# Fitting a minibinder to an acyl carrier protein

The starting design is a 64-residue minibinder that lays two helices against an acyl carrier protein from Actinomycetes. Nothing is measured in a lab: the structures and the effect of every change are computed predictions.

Target: MHTDTHTGTDTHRERDEDMEKTTGTDVKEAVRTFIREELEWSGPEEHLQDGASLIDFGVIDSLSLMELGLWIGDRFGFTVEDTDMTAANFDTLDAIEAFVRRGSRT

Starting design: NEEEKLIKKMIKVLREFKRKNGKKGSESFYNFALESFMDQLRKKFGIKDEEEIYEIAEELVKLV

Co-folded model of the target and the binder:
């Protein structure tokens, strides 16, 4: 992990490879952190598993969905539109990660 | 009190969403905002009458 002293991964390994994978990996944990800290959600951690329904478990509702969408656009550098605010895009952390990856490429 | 704070927060967040999405005074944004208010009125305000929920939500969207 020494070469990543300024980045956080090992020196003479897959340097620079983490940029794309870090975006993918960091997305779900960044969203979990936002949910816990900014939305101040304090429910069971199993409701934040990759495939758990955030809507069905009540982790997000119509207001927090909007807050999350705005934060995502700011954090990952793209515009989240009202037409993006769908269960298909936001119901699970896996779906949110996929949405961010699509939005970040455009 | 708590209900008023919630409504004010929703208006603020919806205005920010509208601002960041540009000049979408469109039907899709109107419906999005309307449905968002209806959801909160139904779940947090205990209003059972769907027609009443719709009418109140329409008035609230005007503030966005």
């Amino acid at each position: 992990m020494h070469t990543d002293t300024h980045t956080g991964t090992d020196t003479h390994r897959e340097r620079d490879e983490d940029m794309e994978k870090t975006t993918g990996t960091d997305v779900k944990e960044a969203v979990r952190t936002f949910i816990r800290e900014e939305l101040e959600w304090s429910g069971p951690e199993e409701h934040l598993q990759d495939g758990a329904s955030l809507i069905d478990f009540g982790v997000i509702d119509s207001l927090s969905l909007m807050e999350l969408g705005l934060w995502i656009g700011d954090r990952f550098g793209f515009t989240v539109e009202d037409t993006d605010m769908t269960a298909a895009n936001f119901d699970t952390l896996d779906a949110i990660e996929a949405f961010v990856r699509r939005g970040s490429r455009t | 009190n708590e209900e008023e704070k919630l409504i004010k927060k929703m208006i603020k967040v919806l205005r920010e969403f509208k601002r960041k999405n540009g000049k979408k005074g469109s039907e899709s944004f109107y419906n999005f905002a309307l449905e968002s208010f209806m959801d909160q009125l139904r779940k947090k305000f205990g209003i059972k009458d769907e027609e009443e929920i719709y009418e109140i939500a329409e008035e609230l969207v005007k503030l966005v």

The binder's first helix lies along the target's Leu63, Met66 and Leu70. Its second reaches from the target's Asp82 to Ser62. Each step tries one or more swaps in the binder against the baseline, the best design so far.

## 1. Met10Leu

What happens when Met10Leu puts a branched side chain in the first helix?

Result: The variant ranks far lower. Met10 rests against the target's Leu63, but with leucine there is no reliable predicted pose. Both are hydrophobic, so methionine's slender, flexible shape may be what fits.

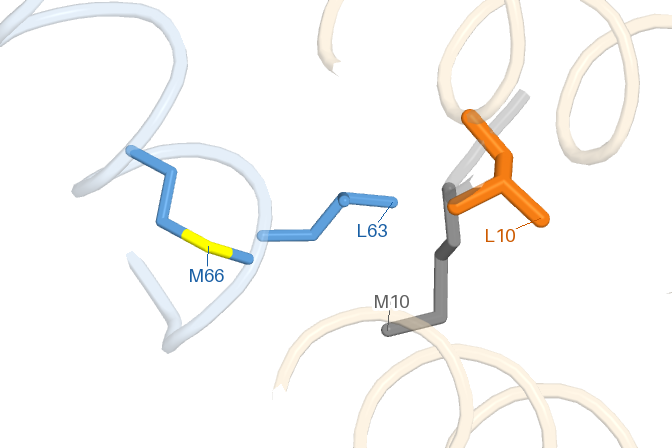
Met10Leu near target Leu63 and Met66, with the old side chain gray, the new one orange and target residues blue. Throughout, dashed lines are the polar contacts of just the one model drawn; the text goes by what most predictions agree on, which may be fewer bonds.

## 2. Gln40Phe

How does the second helix respond to the aromatic ring of Gln40Phe?

Result: The ranking is essentially unchanged, and the baseline stays. A hydrogen bond to the target's Ser62 gives way to packing against its Leu63, while binder Met10 gains contact with target Met66. The gains and the loss may cancel.

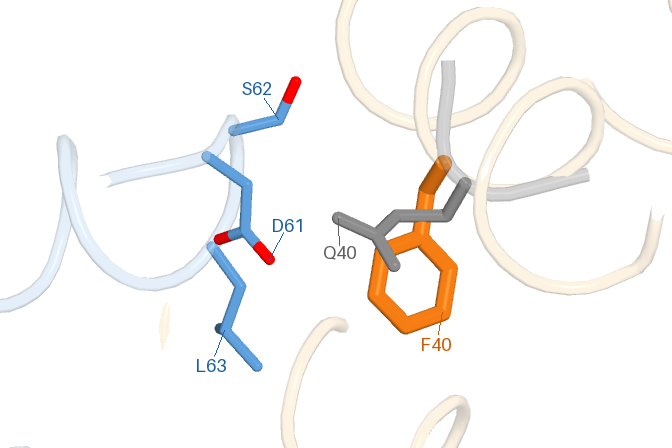
Gln40Phe beside target Asp61, Ser62 and Leu63.

## 3. Phe32Tyr

What does the hydroxyl of Phe32Tyr do in the second helix?

Result: It underperforms in silico. Phe32 touches the target's Met66, Asp82 and Met85, whereas tyrosine keeps only the methionines. A polar tip is probably awkward in this largely greasy setting.

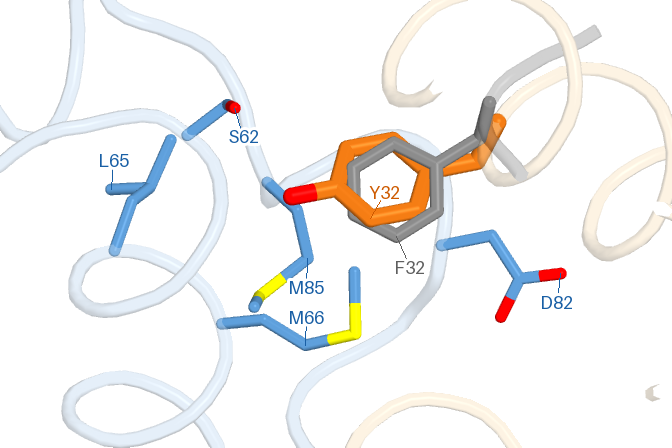
Phe32Tyr among target Met66, Asp82 and Met85.

## 4. Phe32Gln

And if Phe32Gln puts an amide at the same position?

Result: This ranks far lower, and the complex cannot be placed with confidence. Together with tyrosine, it suggests that the target's two methionines favor a large, wholly nonpolar partner.

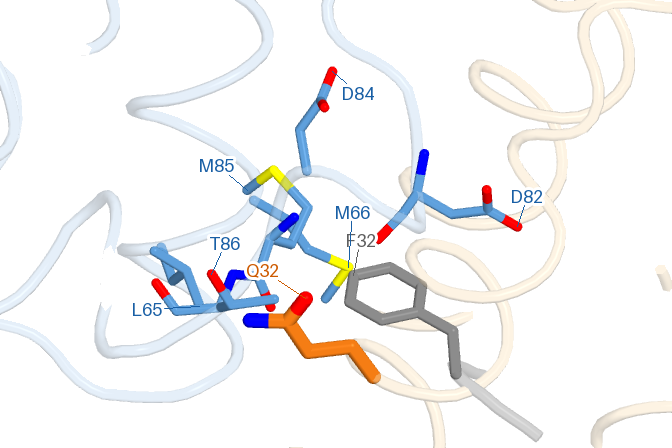
Phe32Gln, overlaid on the earlier pose, near target Met66, Asp82 and Met85.

## 5. Phe29Arg

How does a positive charge from Phe29Arg fare in the second helix?

Result: The design underperforms by a wide margin in silico. Phe29 hydrogen-bonds to the target's Asp82 through its backbone, and the variant has no dependable pose. Arginine could offer the same backbone bond, so that contact does not explain the drop.

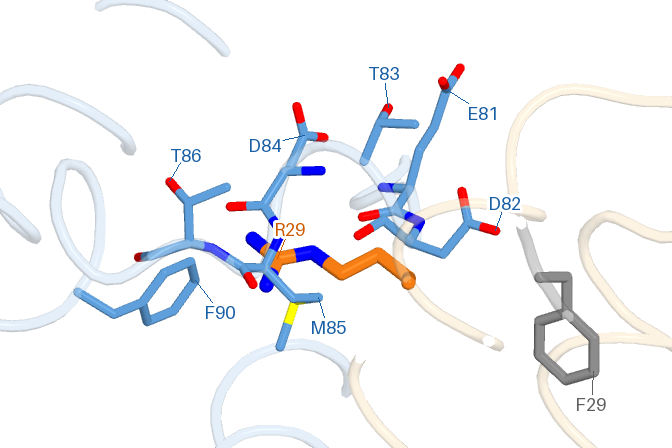
Phe29Arg, overlaid on the earlier pose, near target Glu81, Asp82 and Thr83.

## 6. Val13Leu + Gln40Phe

What comes of Val13Leu + Gln40Phe, one swap in each helix?

Result: The pair ranks higher and becomes the baseline. Val13 touches the target's Leu63 and Met66, while the longer leucine reaches Met66, Glu67 and Leu70. Phe40 gives up the hydrogen bond to target Ser62 and only grazes it, but binder Ser36 gains a backbone bond there. Binder Lys9 and Met10 also add packing. Since Gln40Phe alone is neutral, leucine's reach plausibly helps, though it is not tested separately.

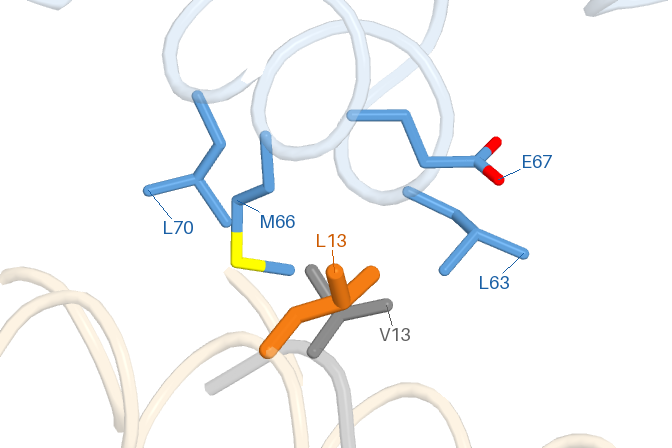
Val13Leu against target Leu63, Met66, Glu67 and Leu70.

## 7. Glu16Lys

What follows when Glu16Lys reverses a charge on the first helix?

Result: It outperforms the baseline in silico and is carried forward. Either side chain lies against the target's Leu70. Binder Leu13 loses its contact with that leucine, and Asp39 gains a hydrogen bond to the backbone of target Ser62. No new salt bridge appears, but lysine may better suit a target surface carrying Glu67 and Asp74.

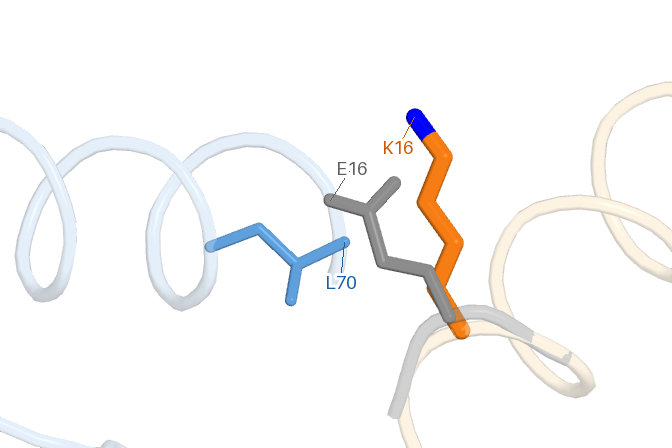
Glu16Lys beside target Leu70.

## 8. Phe17Ile + Ser36Trp

How does Phe17Ile + Ser36Trp fare, shrinking one side chain and enlarging another?

Result: The combination ranks far lower. Ile17 keeps the target's Met66, Leu70 and Met85 but trades Val80 and Glu81 for Asp82. Trp36 replaces a backbone bond to target Ser62 with packing on Ser62, Leu65 and Met66. Binder Leu13 and Phe32 both lose Met66, so tryptophan may crowd them out, although the two swaps are not separated.

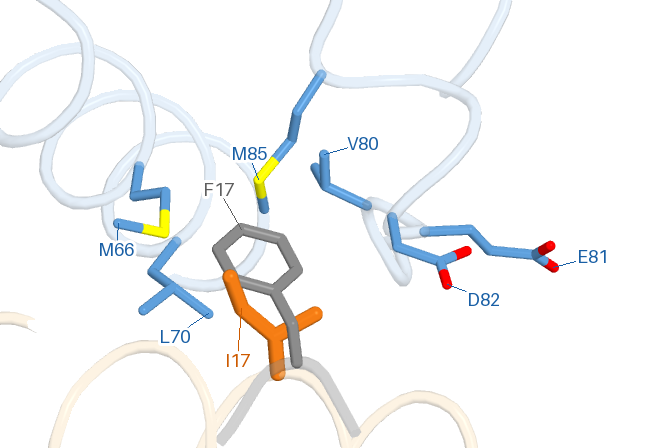
Phe17Ile among target Met66, Leu70, Val80 and Met85.

## 9. Lys9Arg + Met10Gln

What about Lys9Arg + Met10Gln, neighbors in the first helix?

Result: A large fall in the ranking follows. Arg9 keeps the salt bridge to the target's Glu67 but loses lysine's packing on Leu63 and Glu67. Gln10 touches target Leu63 and Met66 as methionine does, but brings a polar amide to a hydrophobic patch. Either change could be responsible.

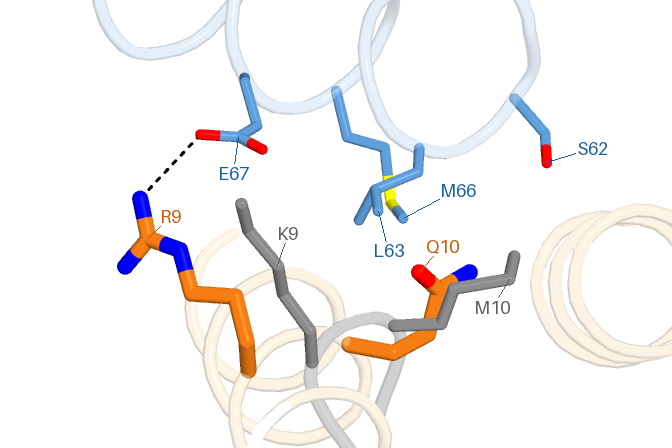
Lys9Arg + Met10Gln near target Leu63, Met66 and Glu67.

## 10. Phe40Asn

What does the short, polar side chain of Phe40Asn do?

Result: It ranks far below the baseline, with no convincing pose. Phe40 only brushes the target's Ser62, so lost contacts explain little. Asparagine favors helices less than phenylalanine or glutamine does, and may unsettle the binder itself.

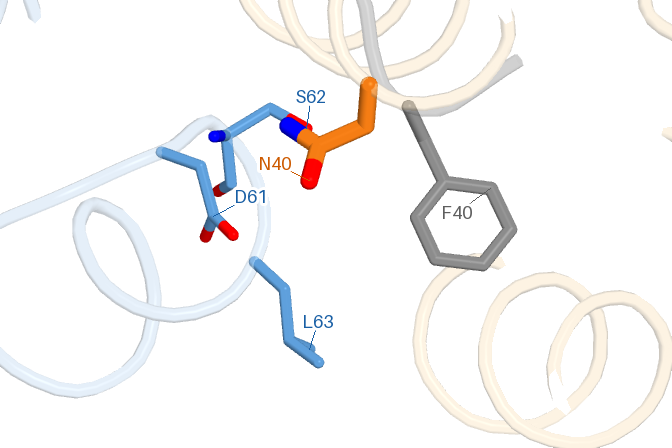
Phe40Asn, overlaid on the earlier pose, near target Asp61, Ser62 and Leu63.

## 11. Phe29His + Asp39Gln

How does the second helix take Phe29His + Asp39Gln?

Result: The pair underperforms in silico. Phe29 packs against the target's Asp82, which histidine hardly reaches. Asp39 hydrogen-bonds to both the side chain and backbone of target Ser62, whereas glutamine holds no lasting contact. A salt bridge that the baseline makes from binder Lys44 to target Asp61 also goes. The blame cannot be divided.

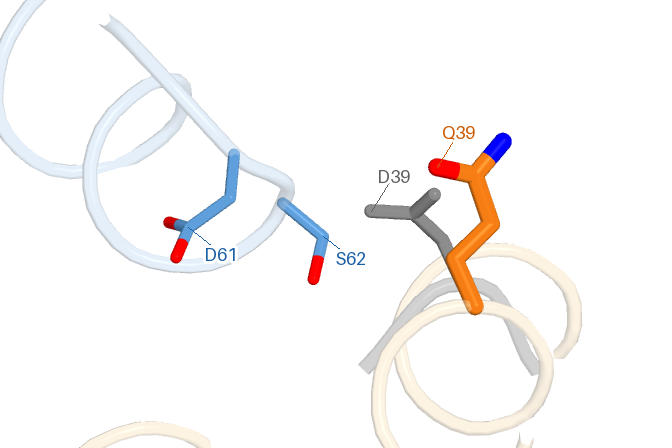
Asp39Gln near target Asp61 and Ser62.

## 12. Phe29Tyr + Asp39Glu

What happens with closer chemical relatives, Phe29Tyr + Asp39Glu?

Result: This ranks far lower. Tyr29 meets the target's Asp82 through a backbone hydrogen bond instead of packing. Glu39 keeps the charge but loses the bonds to target Ser62, as does binder Ser36. The extra carbon may carry the carboxylate out of position.

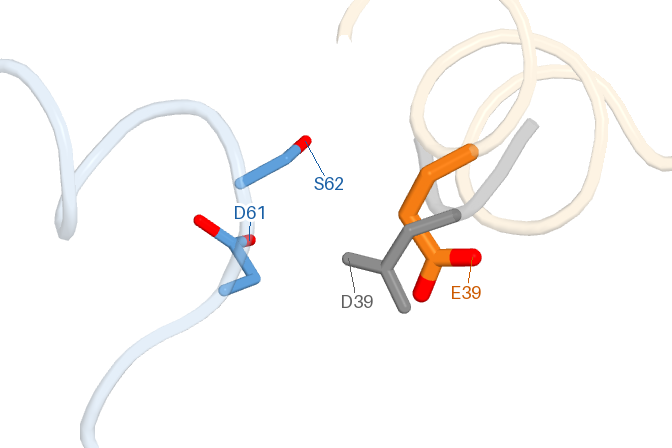
Asp39Glu near target Asp61 and Ser62.

## 13. Phe29Tyr

What does Phe29Tyr do by itself?

Result: It underperforms heavily in silico, so the previous drop cannot be pinned on Glu39. Packing on the target's Asp82 again gives way to a backbone bond, and binder Ser28 adds a hydrogen bond to that aspartate. These bonds apparently do not make up for the plain ring's fit.

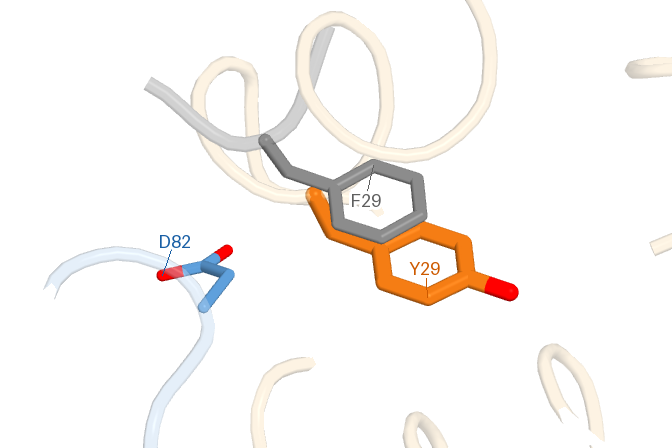
Phe29Tyr beside target Asp82.

## 14. Asp39Arg

What is the effect of reversing a second-helix charge with Asp39Arg?

Result: The variant ranks far lower. Arginine only skims the target's Ser62, losing both hydrogen bonds. A short carboxylate can accept bonds from a serine hydroxyl and a backbone amide, which probably makes it a better match than a long donor.

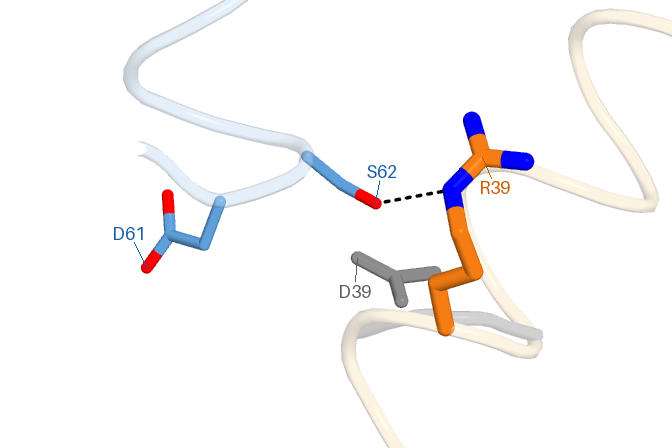
Asp39Arg near target Asp61 and Ser62.

## 15. Leu6Phe

How does Leu6Phe fare early in the first helix?

Result: It ranks lower. Neither side chain does more than graze the target's Leu63, yet binder Ser36 and Asp39 each lose a hydrogen bond to target Ser62. The ring may shift how the binder sits without adding useful contact.

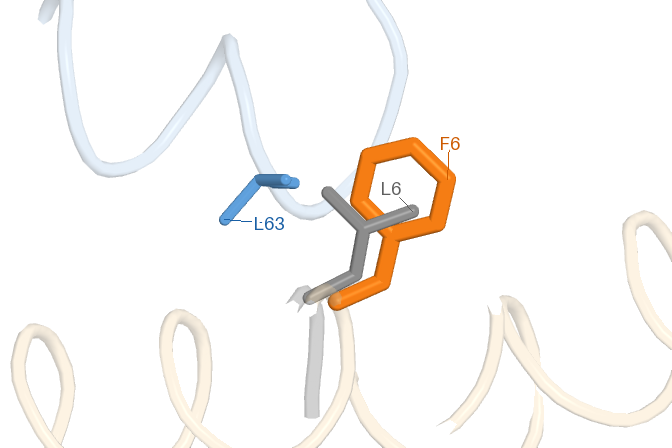
Leu6Phe near target Leu63.

## 16. Leu13Phe + Asp39Ser

What results from Leu13Phe + Asp39Ser, one side chain larger and one smaller?

Result: The design drops far down the ranking and has no trustworthy pose. In the baseline, Leu13 fits against the target's Met66 and Glu67 while Asp39 holds its Ser62. The ring may be too bulky, serine too short, or both.

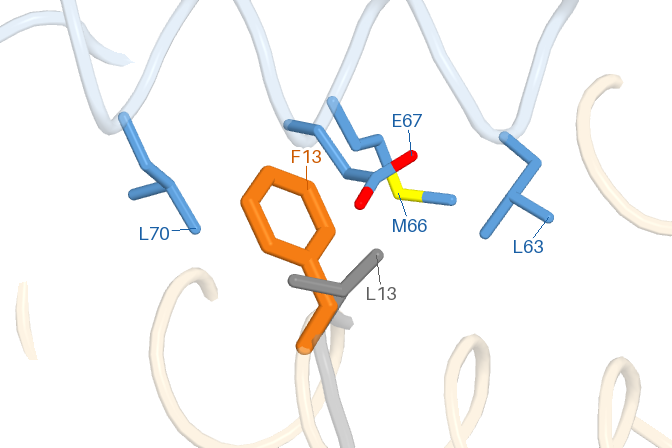
Leu13Phe, overlaid on the earlier pose, near target Met66 and Glu67.

## 17. Lys44Arg

Does it matter which base sits in the second helix, as Lys44Arg asks?

Result: Arginine outperforms lysine in silico and joins the baseline. Both form a salt bridge with the target's Asp61, so the contacts alone do not explain the gain. Arginine's flat guanidinium group may pair with the carboxylate more favorably.

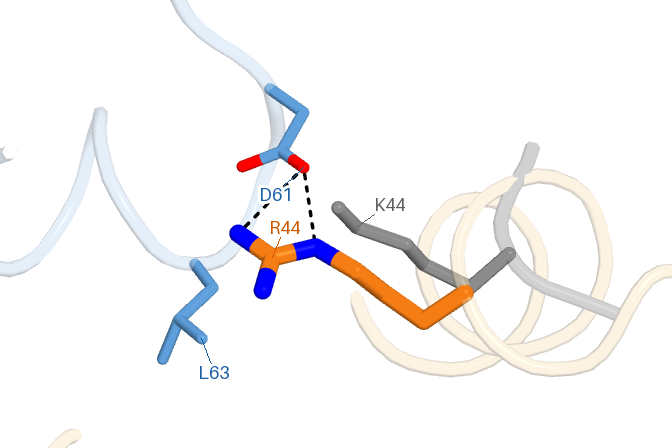
Lys44Arg near target Asp61 and Leu63.

## 18. Ser28Arg + Phe29Met

What happens with the adjacent swaps Ser28Arg + Phe29Met?

Result: They rank far lower. Ser28 only brushes the target's Asp82 and Thr83, while arginine forms a salt bridge with the first and packs on the second. Met29, however, nearly loses phenylalanine's contact with Asp82. Losing the ring may outweigh the new bridge, though neither swap is tested alone.

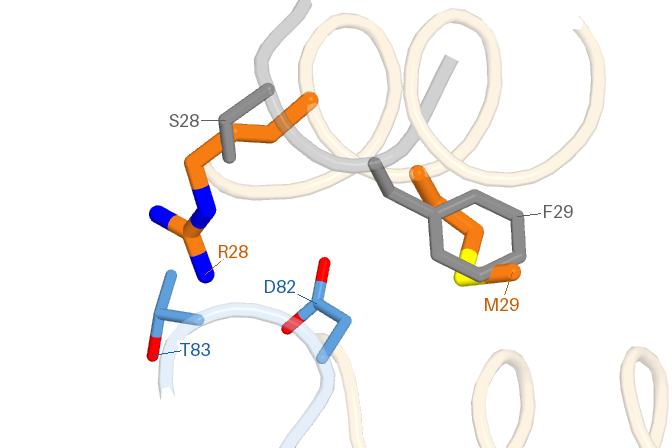
Ser28Arg + Phe29Met beside target Asp82 and Thr83.

## 19. Phe17Val

How does the first helix respond to the smaller side chain of Phe17Val?

Result: It ranks about level, and the baseline keeps Phe17. Valine retains the target's Met66, Leu70 and Met85, exchanging Val80 and Glu81 for Asp82. Binder Ser28 and Phe29 gain hydrogen bonds to that aspartate, perhaps compensating. This tolerance points toward Trp36 as the trouble in step 8, without proving it.

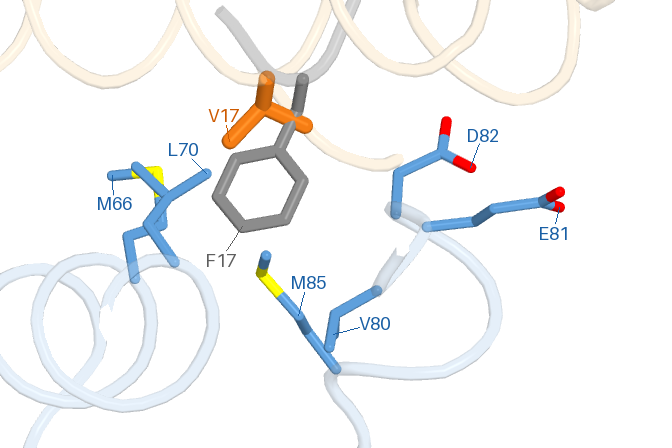
Phe17Val among target Met66, Leu70, Asp82 and Met85.

## What the target favors

The best design carries Val13Leu + Glu16Lys + Gln40Phe + Lys44Arg. It ranks far higher than the start, with a confidently predicted interface.

Final design: NEEEKLIKKMIKLLRKFKRKNGKKGSESFYNFALESFMDFLRKRFGIKDEEEIYEIAEELVKLV

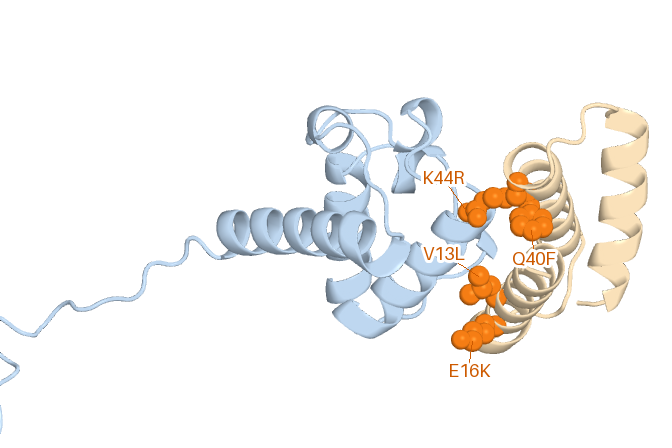
The final complex, with the target pale blue, the binder pale orange and the changed side chains as orange spheres.

The predictions favor a hydrophobic core over the target's Leu63, Met66, Leu70 and Met85, supplied by binder Met10, Leu13, Leu14, Phe17 and Phe32. Methionine is preferred at binder position 10 and phenylalanine at 32, while 17 also accepts valine. Beside the target's Asp82, binder Phe29 outranks every variant that replaces it.

Around that core, they favor binder Asp39 and Ser36 hydrogen-bonding to target Ser62, Arg44 pairing with target Asp61, Lys9 pairing with target Glu67, and lysine over glutamate at 16.

They disfavor polar groups at binder positions 29 and 32, asparagine at 40, arginine at 39, and extra bulk at 6 and possibly 36. Positive charge is no general remedy on this acidic target: it is predicted to help at 16, but not in place of the ring at 29 or the carboxylate at 39.